The target was an HMA (heavy-metal-associated) domain-containing protein from Chitinophagaceae, possibly a single domain of it. Its site spanned a helix, several strands and their neighbouring loops, and its partner was a 94-residue minibinder.

Target sequence: MHILVFKTNLEDMGLVHHAGRLLNPMSGIHRWNVDLHDNDNILRIEADLLVSPRQVEHLLQSAGFECEELAD

Starting binder: SYKREWGDDDPAVMLQNLMNKQQNRNPKKMDEFFSKYMGGGKGVYSEKKIDEIADELMALLKEVAEASKDLLEKYEKHKEAFKELIKENIKKAQ

The two are predicted to dock like this:
């Protein structure tokens, strides 16, 4: 289990809901959250170790969202 | 660095966690709520209407919070903060 963290443009709860419809079916994601304080639209994902940050980036980017892993 | 422990004591994180749980439990209700109020082409809502919309979402979150004593305790402790965050987000989406 690890925590993946991304900067996104998910700046309102409607966009967060749309992204959630893409994330929820993804195998290996246990929970996720977007900071509703809106400073950096940080997406946090708790997932199995086999879930790659690149998989999350590709999933959201293919739907037209910005999503970039925040390293360390 | 943004890599931190899961922030279960932050009301904004708790609110999103409840929204995610209700989405998983009752996706139809959550999809209908967002389609009705947050879909494209919606107009600007009055402050009174925003308050009513926020109450509707709060009721949906209470449904899932009632499934667990721990969740219900967190819901009741933070519900005023949750509602204000929801109202702020509805205004921002307009």
């Amino acid at each position: 289990m690890h925590i993946l963290v991304f900067k996104t443009n998910l700046e309102d709860m409607g966009l967060v809901h749309h992204a959630g419809r893409l994330l929820n079916p993804m195998s290996g994601i246990h929970r996720w959250n977007v900071d509703l304080h809106d400073n950096d639209n940080i997406l946090r994902i708790e997932a199995d170790l086999l879930v790659s940050p690149r998989q999350v980036e590709h999933l959201l980017q293919s739907a037209g969202f910005e999503c970039e892993e925040l390293a360390d | 660095s943004y890599k931190r422990e899961w922030g279960d004591d932050d009301p904004a994180v708790m609110l999103q966690n409840l929204m995610n749980k209700q989405q998983n439990r009752n996706p139809k209700k959550m999809d209908e709520f967002f389609s009705k109020y947050m879909g494209g082409g919606k107009g600007v809502y009055s402050e009174k209407k925003i308050d009513e919309i926020a109450d509707e979402l709060m009721a949906l979150l209470k449904e899932v919070a009632e499934a667990s004593k721990d969740l219900l305790e967190k819901y009741e402790k933070h519900k005023e903060a949750f509602k204000e965050l929801i109202k702020e987000n509805i205004k921002k989406a307009q």

All structures and effects on binding were computed, and none was tested by experiment. Each step made one or two swaps in the baseline, the best binder up to that point.

## Step 1: D31Y

Binder D31, in helix 2, hydrogen-bonded to target H17. With tyrosine there, the complex was predicted to be less stable. No reliable bound structure emerged, but losing the aspartate's polar contact was a plausible cause.

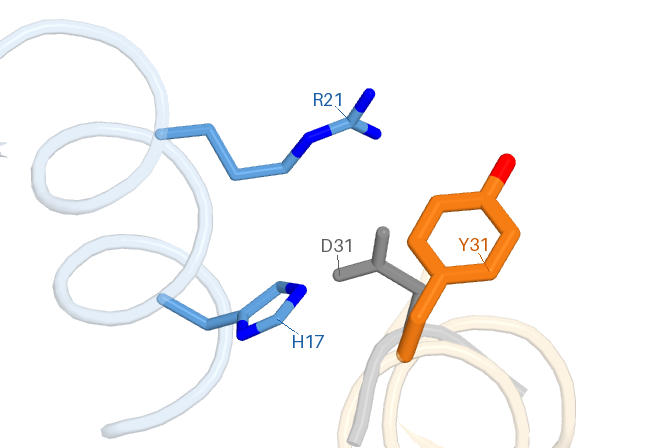
D31Y near target H17 and R21, with the old side chain gray, the new one orange and target residues blue. The close-ups each come from a single predicted structure, whose polar contacts are dashed; the text goes by what most predictions agree on, which may be fewer bonds.

## Step 2: N20D/L85R

Binder N20, in helix 1, lay against target W32 and hydrogen-bonded to its backbone, while binder L85, in helix 4, grazed target H37. In the prediction, N20D/L85R left binding far weaker, with no dependable placement. Aspartate cannot donate a hydrogen bond as asparagine does, though either swap could have been responsible.

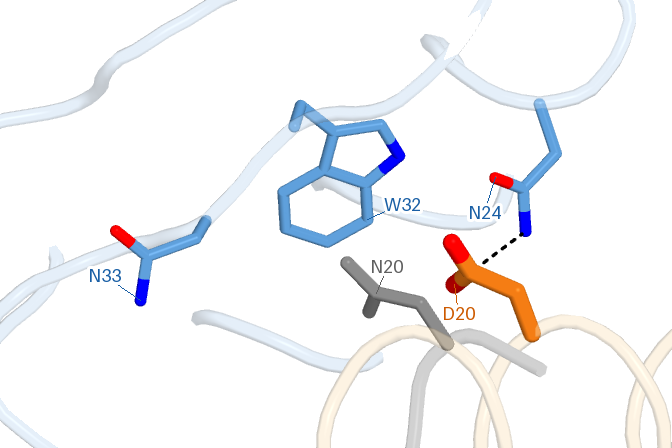
N20D near target N24, W32 and N33.

## Step 3: L15M/Q16Y

In binder helix 1, L15 touched target L36 and Q16 touched target N33. The binder bearing L15M/Q16Y was predicted to engage less tightly than the baseline. Its position was uncertain, and the effects of the two swaps could not be separated.

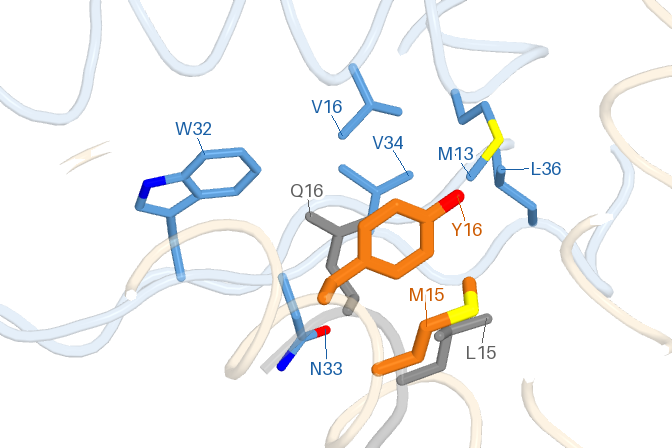
L15M/Q16Y near target M13, V16, W32, N33, V34 and L36.

## Step 4: D8E/D31F

Binder D8, in the N-terminal loop, brushed target R31, and binder D31 bonded to target H17. The D8E/D31F variant's computed binding was judged worse, and its contacts were unresolved. As in step 1, a ring had replaced D31, which suggested a shared cause without clearing D8E.

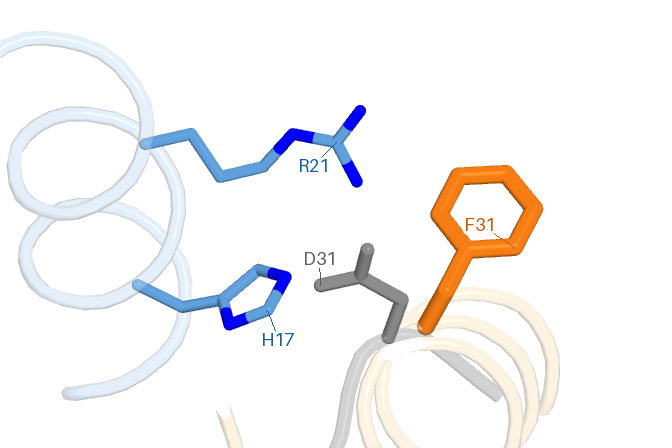
D31F near target H17 and R21.

## Step 5: M38Y

Binder M38, in helix 2, rested on target M13 and G14. M38Y left the predicted hold tighter and entered the baseline. Tyrosine covered the same residues, its flat ring perhaps fitting better over the glycine. Binder N89 also reached target D12, while binder L15 lost target L36 and binder N17 lost its bond to target N33.

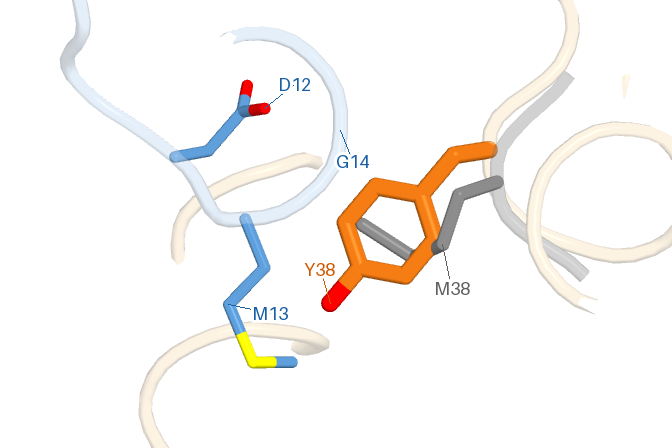
M38Y near target D12, M13 and G14.

## Step 6: E80K

Binder E80, in helix 4, had no lasting contact with the target. The modelled effect of E80K was about neutral, and it was not kept. Lysine found no partner either, which probably explained why reversing the charge mattered so little.

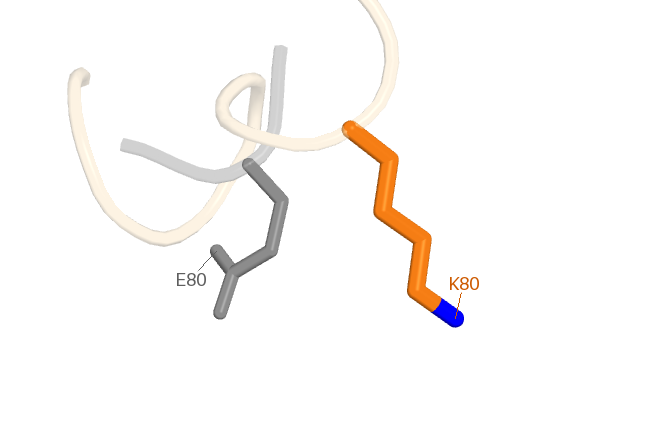
E80K, with no target residue near enough to draw.

## Step 7: W6F

Binder loop residue W6 sat against target strand residues I3, R31, W32, N33 and R44. With W6F, the complex was expected to be about as stable as before, so the baseline stood. Phenylalanine kept those neighbours and added target I45 and E46, suggesting that the smaller ring sufficed.

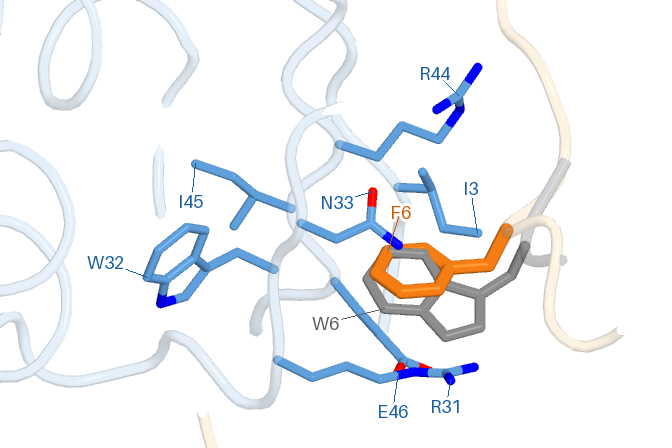
W6F among target I3, R31, W32, N33, R44, I45 and E46.

## Step 8: K3R/W6F

Binder K3, in the same loop, only skimmed target R44, while binder W6 occupied the strand patch. K3R/W6F was predicted to tighten binding, and both swaps were carried forward. Binder R3 formed salt bridges with target D38 and D40, touched target I42 and L70, and made a backbone hydrogen bond to target R44. Binder F6 made one to target N33.

Since W6F alone had been neutral, the gain likely came from arginine's broad charged group spanning the acidic loop, although it may have needed F6 alongside.

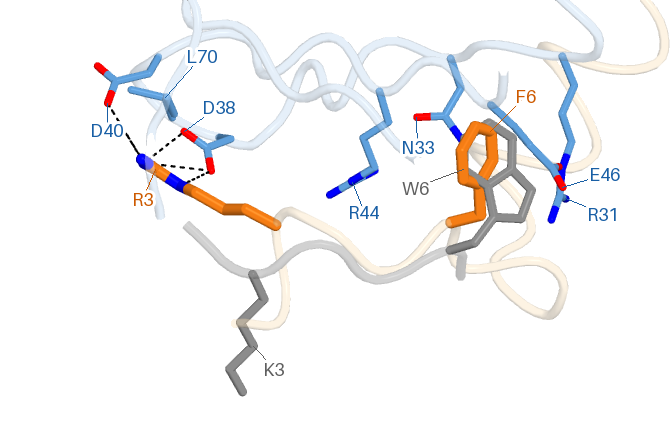
K3R/W6F near target R31, N33, D38, D40, R44, E46 and L70.

## Step 9: F6Y

Binder F6 now nestled among target I3, R31 to N33 and R44 to E46. The binder bearing F6Y engaged far less tightly in the model. Tyrosine retained only target R44, and binder R3 lost its salt bridges. The patch had accepted tryptophan, so the hydroxyl's position or polarity seemed a likelier problem than bulk.

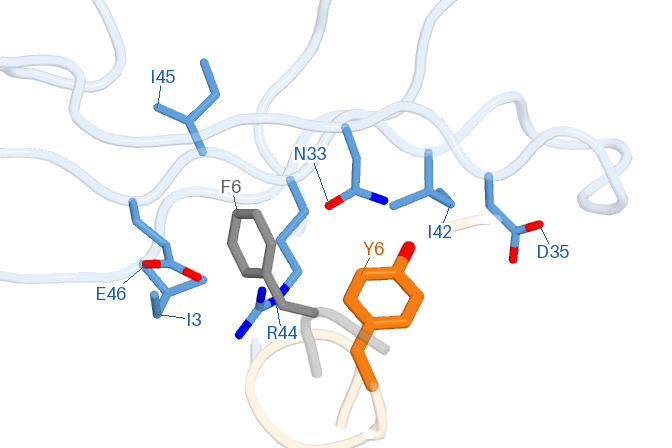
F6Y near target I3, N33, D35, I42, R44, I45 and E46.

## Step 10: N89M

Binder N89, in helix 4, touched target D12 and M13 and hydrogen-bonded to the latter's backbone. The N89M variant's predicted binding was judged far worse. Methionine met target M13 and L36 but lacked that bond, which may have positioned the helix: binder I86 and A93 also let go of target M13 and D12, respectively.

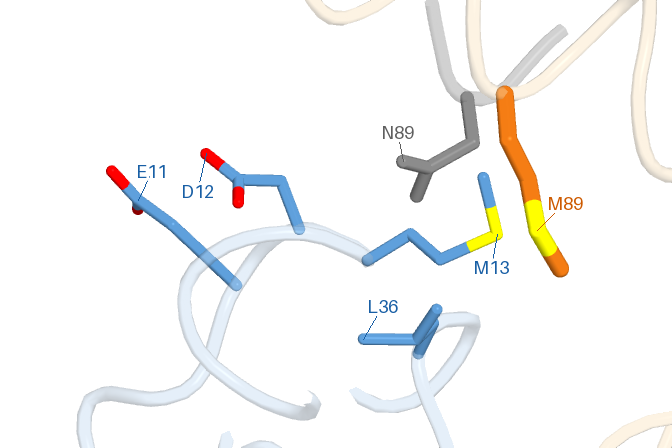
N89M near target E11, D12, M13 and L36.

## Step 11: R4M/N24S

Binder loop residue R4 hydrogen-bonded to the target backbone at I3 and L70 and leaned on target V5. Binder N24, in helix 1, grazed the target's own N24. R4M/N24S left the computed hold far looser. Methionine merely brushed target I3 and R44, serine made no lasting contact, and binder R3 lost its salt bridges. The loop may have lost an anchor, but neither swap was tried alone.

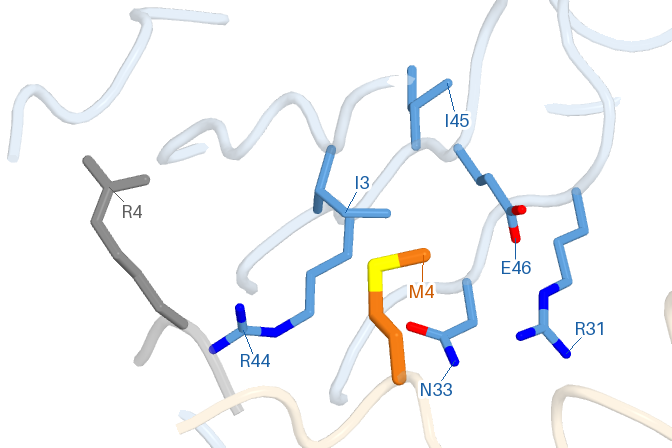
R4M near target I3, R31, N33 and R44 to E46, with the old binder superimposed on the new pose.

## Step 12: F34D/I86M

Binder F34, in helix 2, covered target M13, G14 and H17, and binder I86, in helix 4, also met that methionine. The predicted effect of F34D/I86M was strongly negative, and no trustworthy arrangement emerged. Burying a charge against target M13 would probably be costly, though I86M could have contributed.

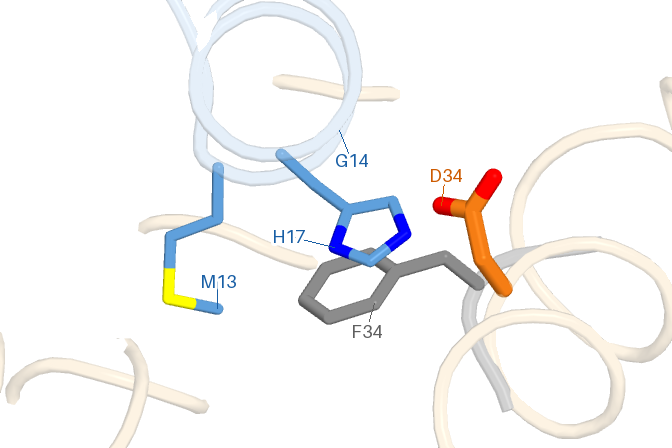
F34D near target M13, G14 and H17, with the variant superimposed on the earlier design's pose.

## Step 13: D31T

Binder D31 still bonded to target H17 and now also touched target R21. With D31T, the modelled complex was less stable. Threonine held neither residue, and the binder's R3 and F6 also lost contacts. Since a small polar side chain had fared poorly, as had the rings, the carboxylate itself appeared to matter.

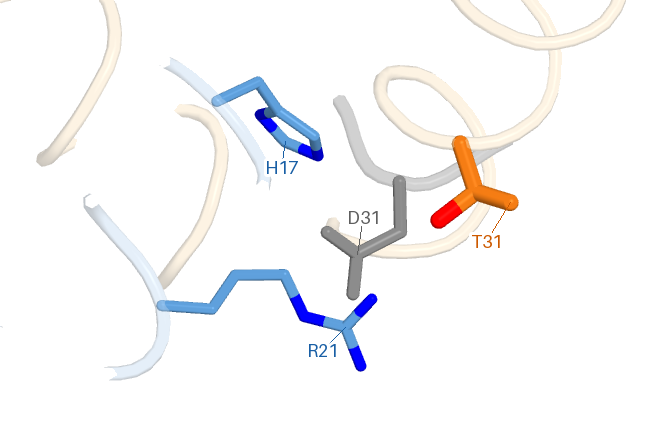
D31T near target H17 and R21.

## Step 14: N89D

Binder N89 lay against target D12 and bonded to the backbone of target M13. N89D was predicted to strengthen binding and joined the baseline. Aspartate preserved these contacts despite the like charge on target D12. Binder K92 also reached that residue, and binder N20 bonded to target N24. Unlike methionine, aspartate is a strong hydrogen-bond acceptor, which plausibly suited the start of the target helix, while the lysine may have eased the repulsion.

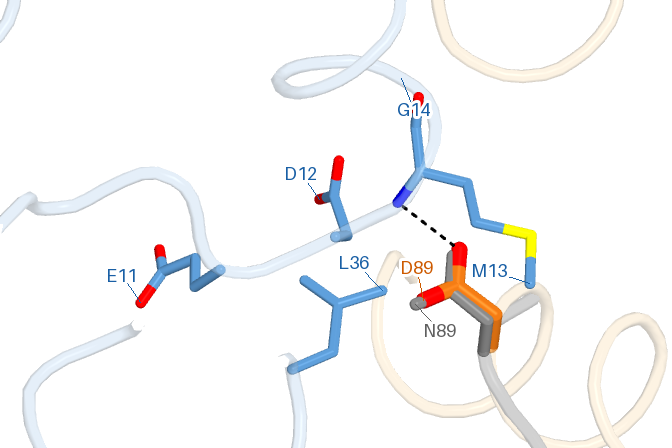
N89D near target E11, D12, M13, G14 and L36.

## Step 15: N17D/A67G

Binder N17, in helix 1, scarcely touched target W32, and binder A67, in helix 3, had no regular target partner. The binder bearing N17D/A67G was predicted to engage about as tightly as the baseline and was set aside. Binder D17 formed a salt bridge with target R31, perhaps offset as binder V13 left target N33 and binder N20 lost its new bond.

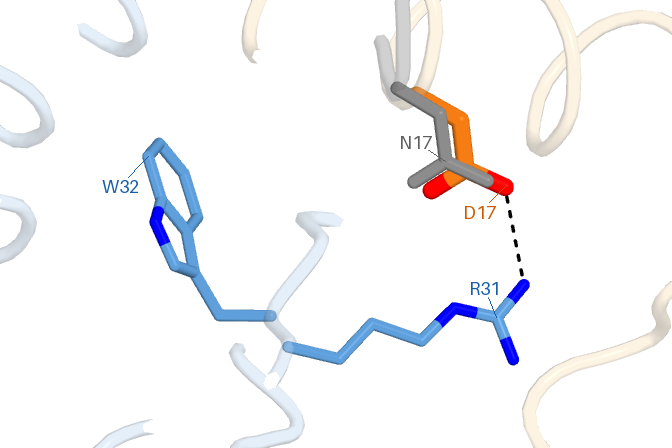
N17D near target R31 and W32.

## Step 16: N17D

Binder N17, at the fringe of target W32, was next swapped alone. The variant's computed binding was judged roughly equivalent, leaving the baseline unchanged. The bridge to target R31 returned, and binder V13 again left target N33. The ion pair apparently brought no net gain, and A67G had seemingly masked nothing.

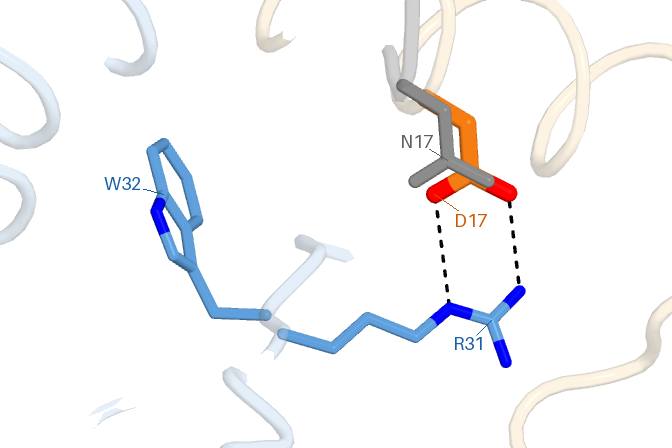
N17D beside target R31 and W32.

## Step 17: F34L

Binder F34 spanned target M13, G14 and H17. F34L left the predicted hold far looser. Leucine reached only target H17, and the binder's R4, Q16 and N20 also lost contacts. Hydrophobicity alone seemed insufficient: leucine, like aspartate earlier, lacked the ring's broad face.

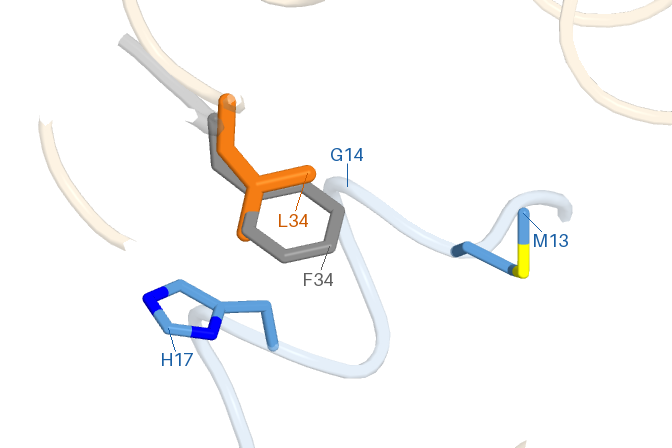
F34L near target M13, G14 and H17.

## The resulting binder

The best design was that of step 14, which carried K3R/W6F/M38Y/N89D and was predicted to bind far better than the start, with a confidently modelled interface.

Final binder: SYRREFGDDDPAVMLQNLMNKQQNRNPKKMDEFFSKYYGGGKGVYSEKKIDEIADELMALLKEVAEASKDLLEKYEKHKEAFKELIKEDIKKAQ

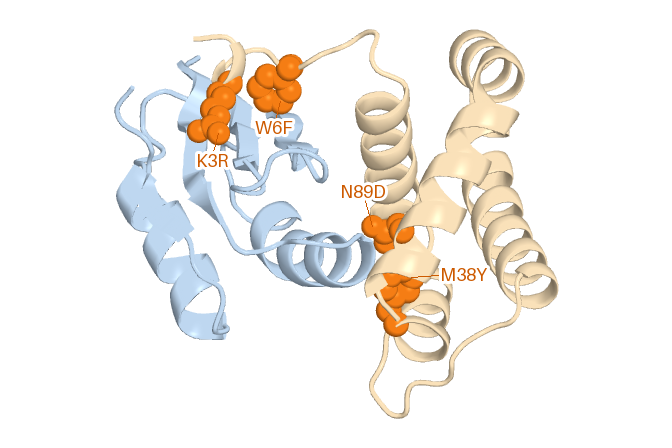
The whole final complex, with the target pale blue, the binder pale orange and side chains that differ from the start as orange spheres.

At the target's helix, the predictions favored aromatic rings at binder positions 34 and 38, lying over target M13 and G14. They also favored flanking aspartates: binder D31 for target H17 and R21, and binder D89 for the backbone of target M13. At the strands and acidic loop, they favored binder R3 together with F6 and, less certainly, keeping R4.

The changes to avoid, by the same predictions, were tyrosine at binder position 6, loss of the ring at 34, loss of the carboxylate at 31 and methionine at 89.